The surface that the nanobody covers is a stretch of β-strands and neighbouring loops on a DUF985 domain-containing protein from Pseudonocardiaceae. The effects described here come from computation on modelled structures, and neither structures nor outcomes have been measured by experiment.

Target sequence: MPTPSEIIEHLGLVPLPVEGGLFTQSHRSSEASAIYYLLEPPSVSARHRLDRLEIWLFHGGSPVAMTLESPDGSISHVVLGLDVAAGQRPQVVVPAGVWQSASSLGTWSLVGTVVVPPYTDDSVEFSGS

Starting binder sequence: QVQLQESGGGLVQAGGSLRLSCAASGQISSILAMGWFRQAPGKEREFVALIILDDGSTYYADSVQGRFTISRDNAETTVYLQMNSLKPEDTAVYYCAALVIIEDGGPYLYYYWGQGTQVTVSS

Predicted starting complex, target first:
Amino acid sequence: MPTPSEIIEHLGLVPLPVEGGLFTQSHRSSEASAIYYLLEPPSVSARHRLDRLEIWLFHGGSPVAMTLESPDGSISHVVLGLDVAAGQRPQVVVPAGVWQSASSLGTWSLVGTVVVPPYTDDSVEFSGS
Amino acid sequence: QVQLQESGGGLVQAGGSLRLSCAASGQISSILAMGWFRQAPGKEREFVALIILDDGSTYYADSVQGRFTISRDNAETTVYLQMNSLKPEDTAVYYCAALVIIEDGGPYLYYYWGQGTQVTVSS
């Protein structure tokens, strides 16, 4: 397994403002945007929602705990990871309007996220302190 | 809020053992996981071990795998870190951490921290 430092260096990861974690954009077109996203505890993906679809794809490291709140107020907890027999899922779809927060359950987690249509600074809402 | 109290740090020779403990108090029903991070001088705080309170699943940093064991007391919200085969590189302040689901304003994940306990491994 690569180290977090190797991942950061070779993928060119930089801090993700406000949300947390380290990222780089791997794709952008009129149809979608995608990033590599590295979570290293105690850094988390801060609670936010998008006005559009986001798909999380597990790539490596420790599994990721995710907390989702649907517009109807229902709350679900999902673990993004490869141990499907334990109920983990390697892919999680977050519909538009769903509040999300995430944390790695170990040293680091590398994921991809795809946003459709492409992510813009105006597409995201963070819960304030 | 969650409060965390560590104990068990100290000075030990290389190859020795120590056991850390951490007791949680306050809004403990909101704790998803508890564990340990450490910080050596001039370095960032780094992950050591975590236990999921619901199902007992454990996760370890590669550098401690096979030497450290995290466990918990089922009757209390207390976790333990058994540290065996200690090396000088394990010297650090060890922080208890709780990964908590905060419900205020909608659910989100957040870390609470203890004050830290010093572990020093002499060569």

Residues are numbered sequentially along each chain, not by an antibody scheme. Each variant is made from, and compared with, the best design so far, called the template. All changes are in the binder.

Under the I52V+Y111W variant, interaction with the target is predicted to be strongly favoured. In CDR2, the smaller V52 keeps the contact that isoleucine makes with target L105. In CDR3, W111 lies against target P41 and P42 as tyrosine does, but trades contact with V44 for a hydrogen bond to S103. Binder F47, in the framework, also gains contact with target L105. An indole offers prolines a broad face and carries a hydrogen-bond donor, which may explain the gain, although neither change is tested alone. Both enter the template.

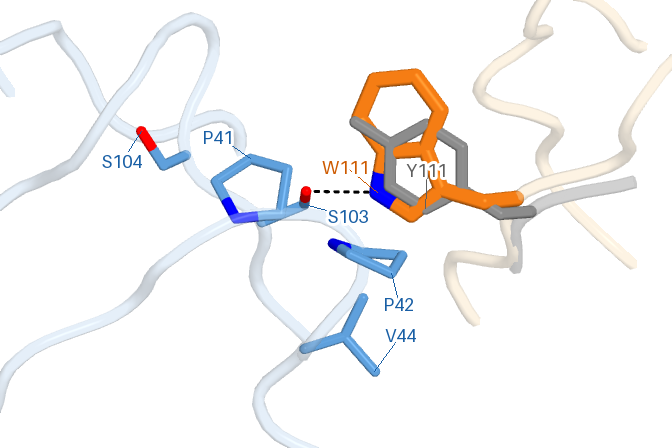
Y111W beside target P41, P42, V44, S103 and S104, with the old side chain in gray, the new one in orange and target residues in blue. Throughout, dashed lines are the polar contacts of just the one model drawn; some don't hold up in repeat predictions, and the text doesn't count them.

With Y110D, the binder may well bind the target more avidly. Y110, in CDR3, has no lasting target contact, and aspartate only grazes target V44. Next door, binder L109 gains contact with target M66 and loses it with S103. Any benefit is probably indirect, perhaps through how the loop sits. D110 is carried forward.

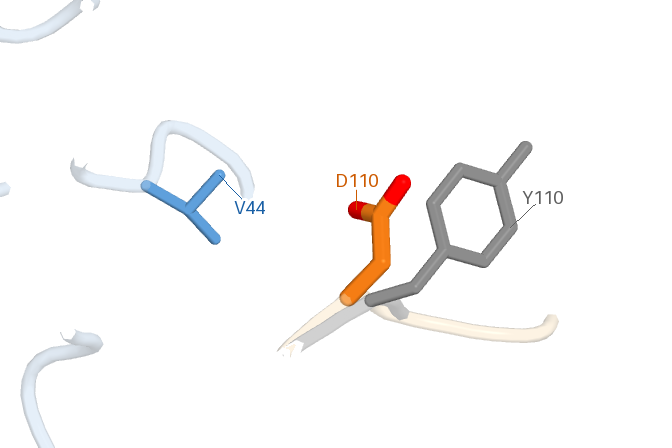
Y110D near target V44.

For the Y108M variant, predicted affinity relative to the template stays level. Tyrosine and methionine both rest against target R47, suggesting that this CDR3 contact does not need an aromatic ring. Y108 is retained.

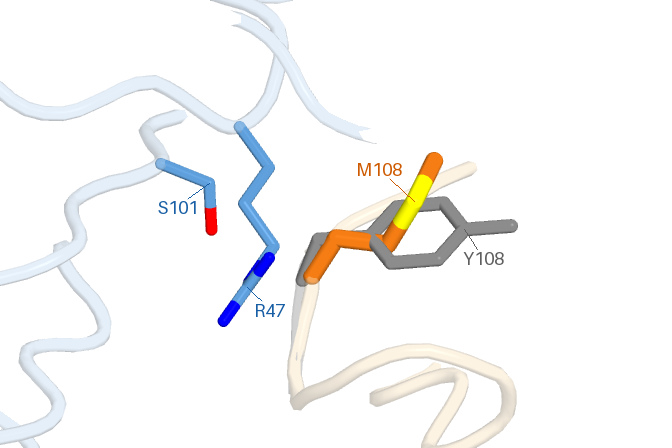
Y108M with target R47 and S101.

Under the Y59F variant, the modelled interaction is essentially unaffected. Either ring at this CDR2 position contacts target P63 and L105, so the hydroxyl appears to add little. The template is unchanged.

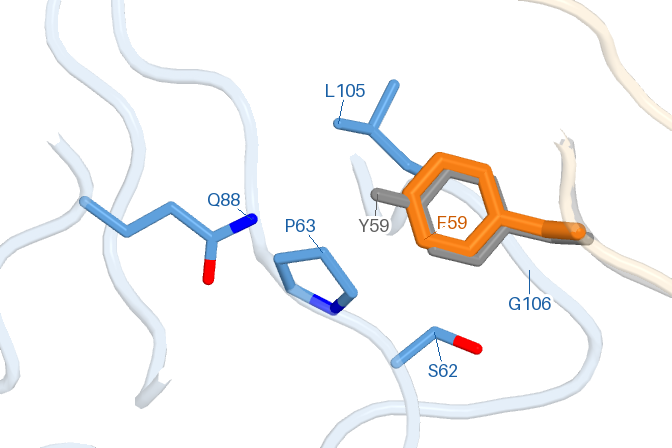
Y59F among target S62, P63, L105 and G106.

With V52R+D110Y, the binder is expected to bind much less avidly. Where valine sits against target L105, arginine only brushes L105 and V79. Restoring Y110 removes the light contact with target V44, and binder L109 loses target M66. The reversal undoes an earlier gain, and a long, charged side chain beside a leucine probably adds to the cost. Neither change is kept.

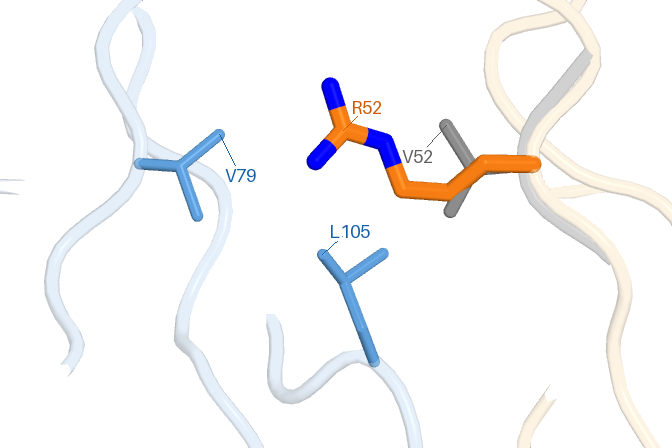
V52R near target V79 and L105.

For the P107T variant, computed affinity rises. Binder T107, in CDR3, keeps proline's backbone hydrogen bond to target R47 and its contacts with T67 and I75, while side-chain contact with target E69 gives way to a backbone hydrogen bond. Unlike proline, threonine has a backbone NH to donate, which plausibly outweighs the accompanying loss of the bond from binder G105 to target R47. The change joins the template.

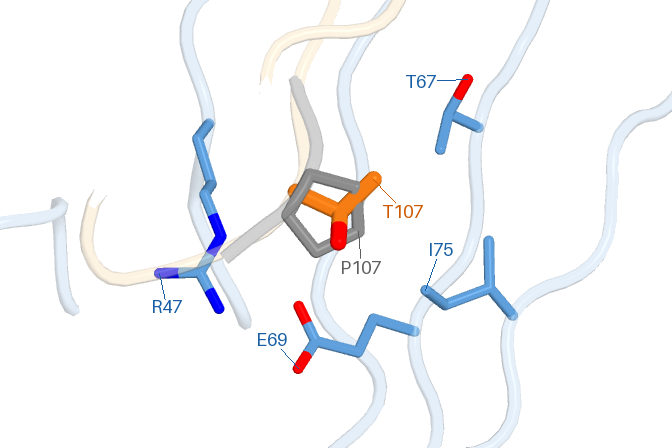
P107T with target R47, T67, E69 and I75.

Under the T58A+E103T variant, interaction is predicted to be about the same. Position 58, in CDR2, makes no persistent target contact as either residue. In CDR3, E103 just reaches target I75, and threonine loses that touch. Binder T107 gains contact with target E69, to no evident benefit. Both changed positions seem peripheral, and the template stands.

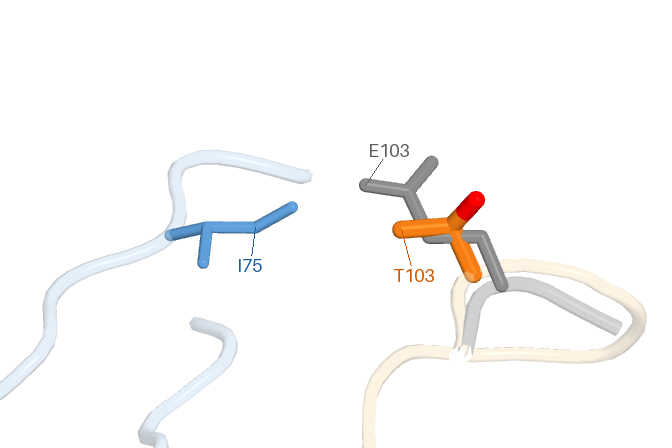
E103T near target I75.

With L109Y, the modelled binder binds less avidly. L109, in CDR3, lies against target A65, M66, T67 and A102, with a backbone hydrogen bond to S101. Tyrosine keeps all of this, adds contact with S101 and S103, and hydrogen-bonds to the M66 backbone. However, binder T107 loses its backbone bond to target R47, so the larger ring may gain its contacts by displacing the loop. Leucine stays.

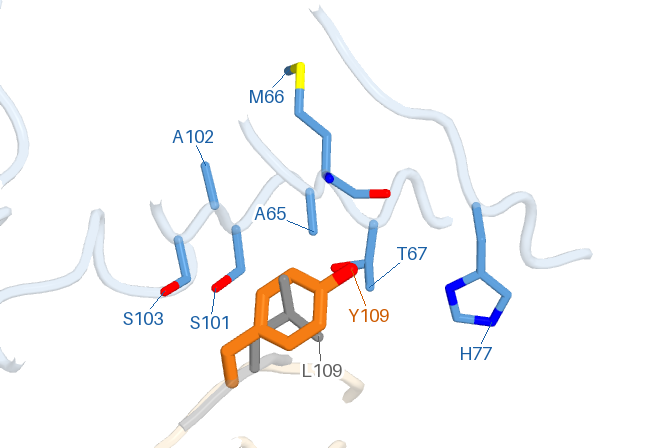
L109Y against target A65, M66, T67, S101, A102 and S103.

For the V52Y+I101Y variant, predicted affinity falls sharply. In the template, V52 contacts target L105 and I101, in CDR3, contacts target H77. The variant cannot be placed reliably on the target, so its own contacts are unknown. Crowding by either ring is possible, but the cause cannot be assigned. Both changes are dropped.

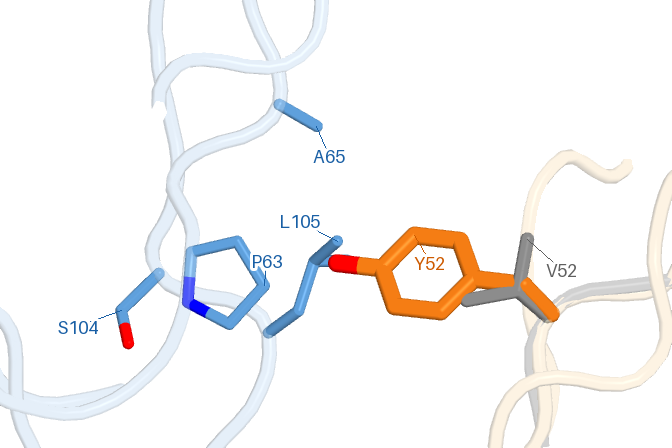
V52Y, with the variant laid onto the earlier design's pose, near target P63, A65, S104 and L105.

Under the L109V variant, interaction is computed to be disfavoured. Valine preserves the backbone bond to target S101 and contacts S101 and A102, but no longer reaches A65, M66 or T67. Taken with the tyrosine result, this suggests that leucine is long enough to span these strands without disturbing the loop. L109 remains.

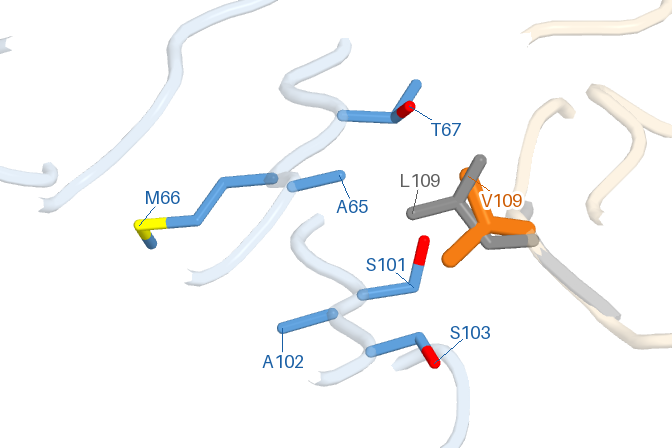
L109V with target A65, M66, T67, S101, A102 and S103.

With V52N, the binder may well bind just as before. Asparagine makes only glancing contact with target L105, so valine's closer contact is apparently dispensable. Small size may matter more here than hydrophobicity, consistent with the poor predictions for the variants containing arginine or tyrosine. V52 is kept.

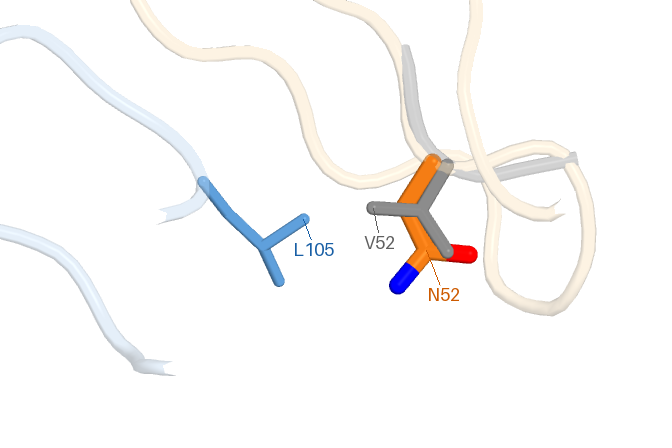
V52N beside target L105.

For the Y59V+E103D variant, modelled affinity rises. V59 gives up the ring's contacts with target P63 and L105 and meets target G106 instead. D103 loses glutamate's faint contact with target I75, and binder L109 loses target T67. These contacts do not readily explain the gain. The earlier, neutral variant containing E103T hints that position 59 matters more, but neither change is isolated. Both are carried forward.

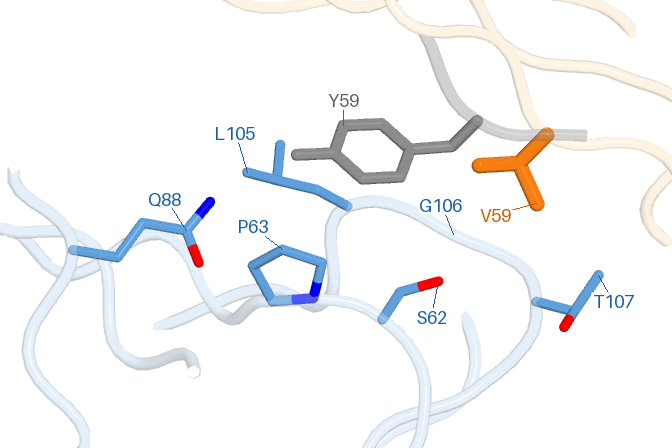
Y59V among target P63, L105, G106 and T107.

Under the T107W variant, interaction is predicted to be strongly disfavoured. Tryptophan retains the backbone bonds to target R47 and E69 and the contact with I75, but leaves T67 and lies against E69. The contacts change little for so large a penalty, and the likeliest inference is that the indole is too bulky for a site that accepts proline and threonine. The template keeps threonine.

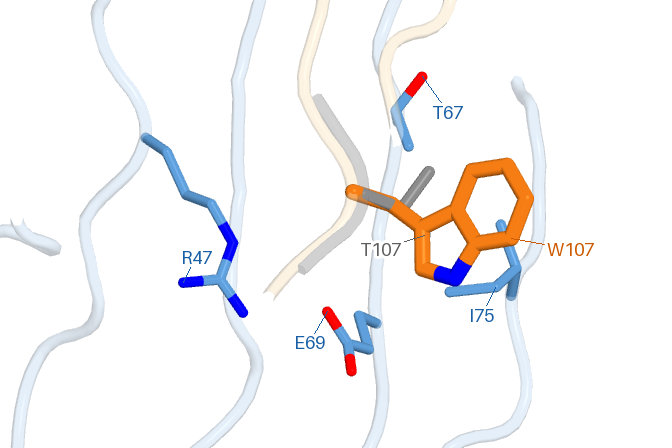
T107W with target R47, T67, E69 and I75.

With L50N, the binder is expected to bind less avidly. L50, in CDR2, makes a nonpolar contact with target L105, which asparagine replaces with a hydrogen bond to that residue's backbone. The bond probably fails to repay the lost hydrophobic contact and the cost of taking an amide out of water. L50 is retained.

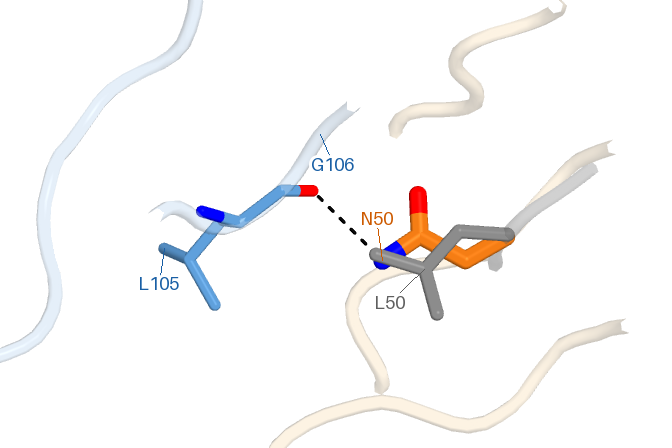
L50N beside target L105 and G106.

For the G106P+T107N variant, computed affinity falls. Binder G106, in CDR3, lightly touches target R47 and E69, whereas proline sits against R47. N107 hydrogen-bonds to target T67 and keeps the backbone bond to E69 and the contact with I75, but loses the backbone bond to R47. That loss may account for the decline, whether it stems from proline's rigidity or from asparagine. Neither change is adopted.

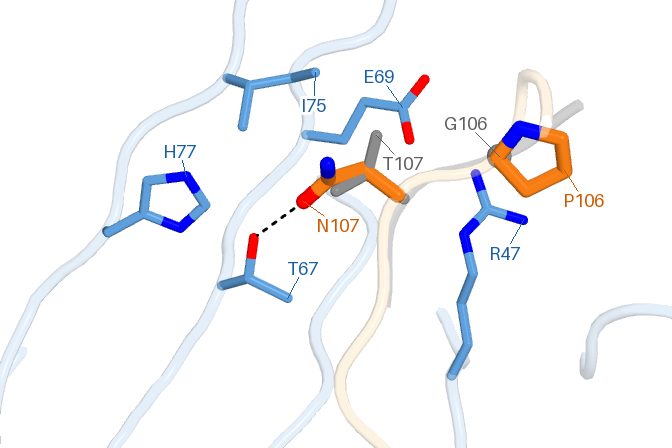
G106P+T107N with target R47, T67, E69 and I75.

Under the G106A variant, the predicted interaction is about level. Alanine turns glycine's slight contact with target R47 into a fuller one and leaves E69. A methyl group thus seems tolerated without being useful, and binder G106 stays.

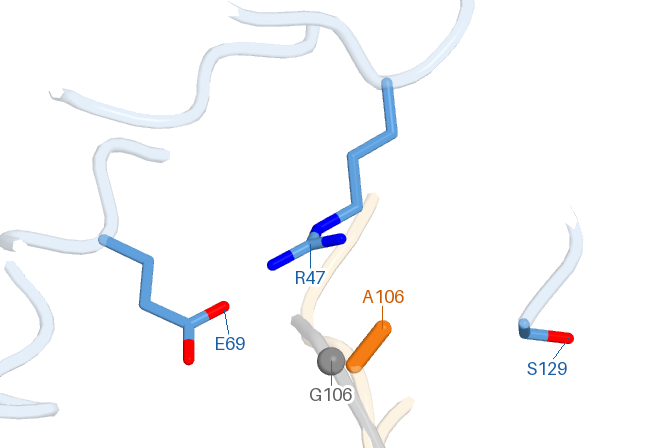
G106A near target R47 and E69.

The best design overall is I52V+Y59V+E103D+P107T+Y110D+Y111W. Its interface is modelled with confidence, and it is predicted to bind far better than the starting binder.

Final binder sequence: QVQLQESGGGLVQAGGSLRLSCAASGQISSILAMGWFRQAPGKEREFVALIVLDDGSTVYADSVQGRFTISRDNAETTVYLQMNSLKPEDTAVYYCAALVIIDDGGTYLDWYWGQGTQVTVSS

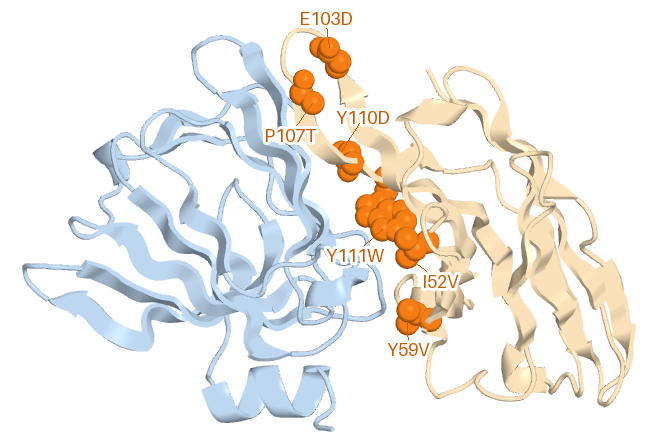
The final complex, with the target in pale blue, the binder in pale orange and side chains that differ from the start as orange spheres.

Against this target, the predictions favour a CDR3 that fits the strands closely and keeps its backbone hydrogen bonds. Binder position 107 does best as a compact threonine, contacting target T67 and I75 while its backbone bonds to R47 and E69. Position 109 favours leucine over shorter or larger residues, lying against target A65, M66 and A102 with a backbone bond to S101. Tryptophan at 111, introduced together with V52, covers target P41 and P42 and bonds to S103, and aspartate is preferred to tyrosine at 110. In CDR2, the predictions favour nonpolar leucine at 50 against target L105 and a small residue at 52, with valine at 59 supported only in combination with D103.

Binder F37 and W113 on the target prolines, F47 on target G106 and T107, L99 on S103 and I101 on H77 complete the interface, though none is varied alone. Binder positions 58, 103, 106 and 108 appear to tolerate the modest changes found in the neutral variants. The predictions argue against bulky side chains at 107 and 109, and probably at 52, against asparagine at 50, and against gaining contacts at the expense of the backbone bond from binder position 107 to target R47.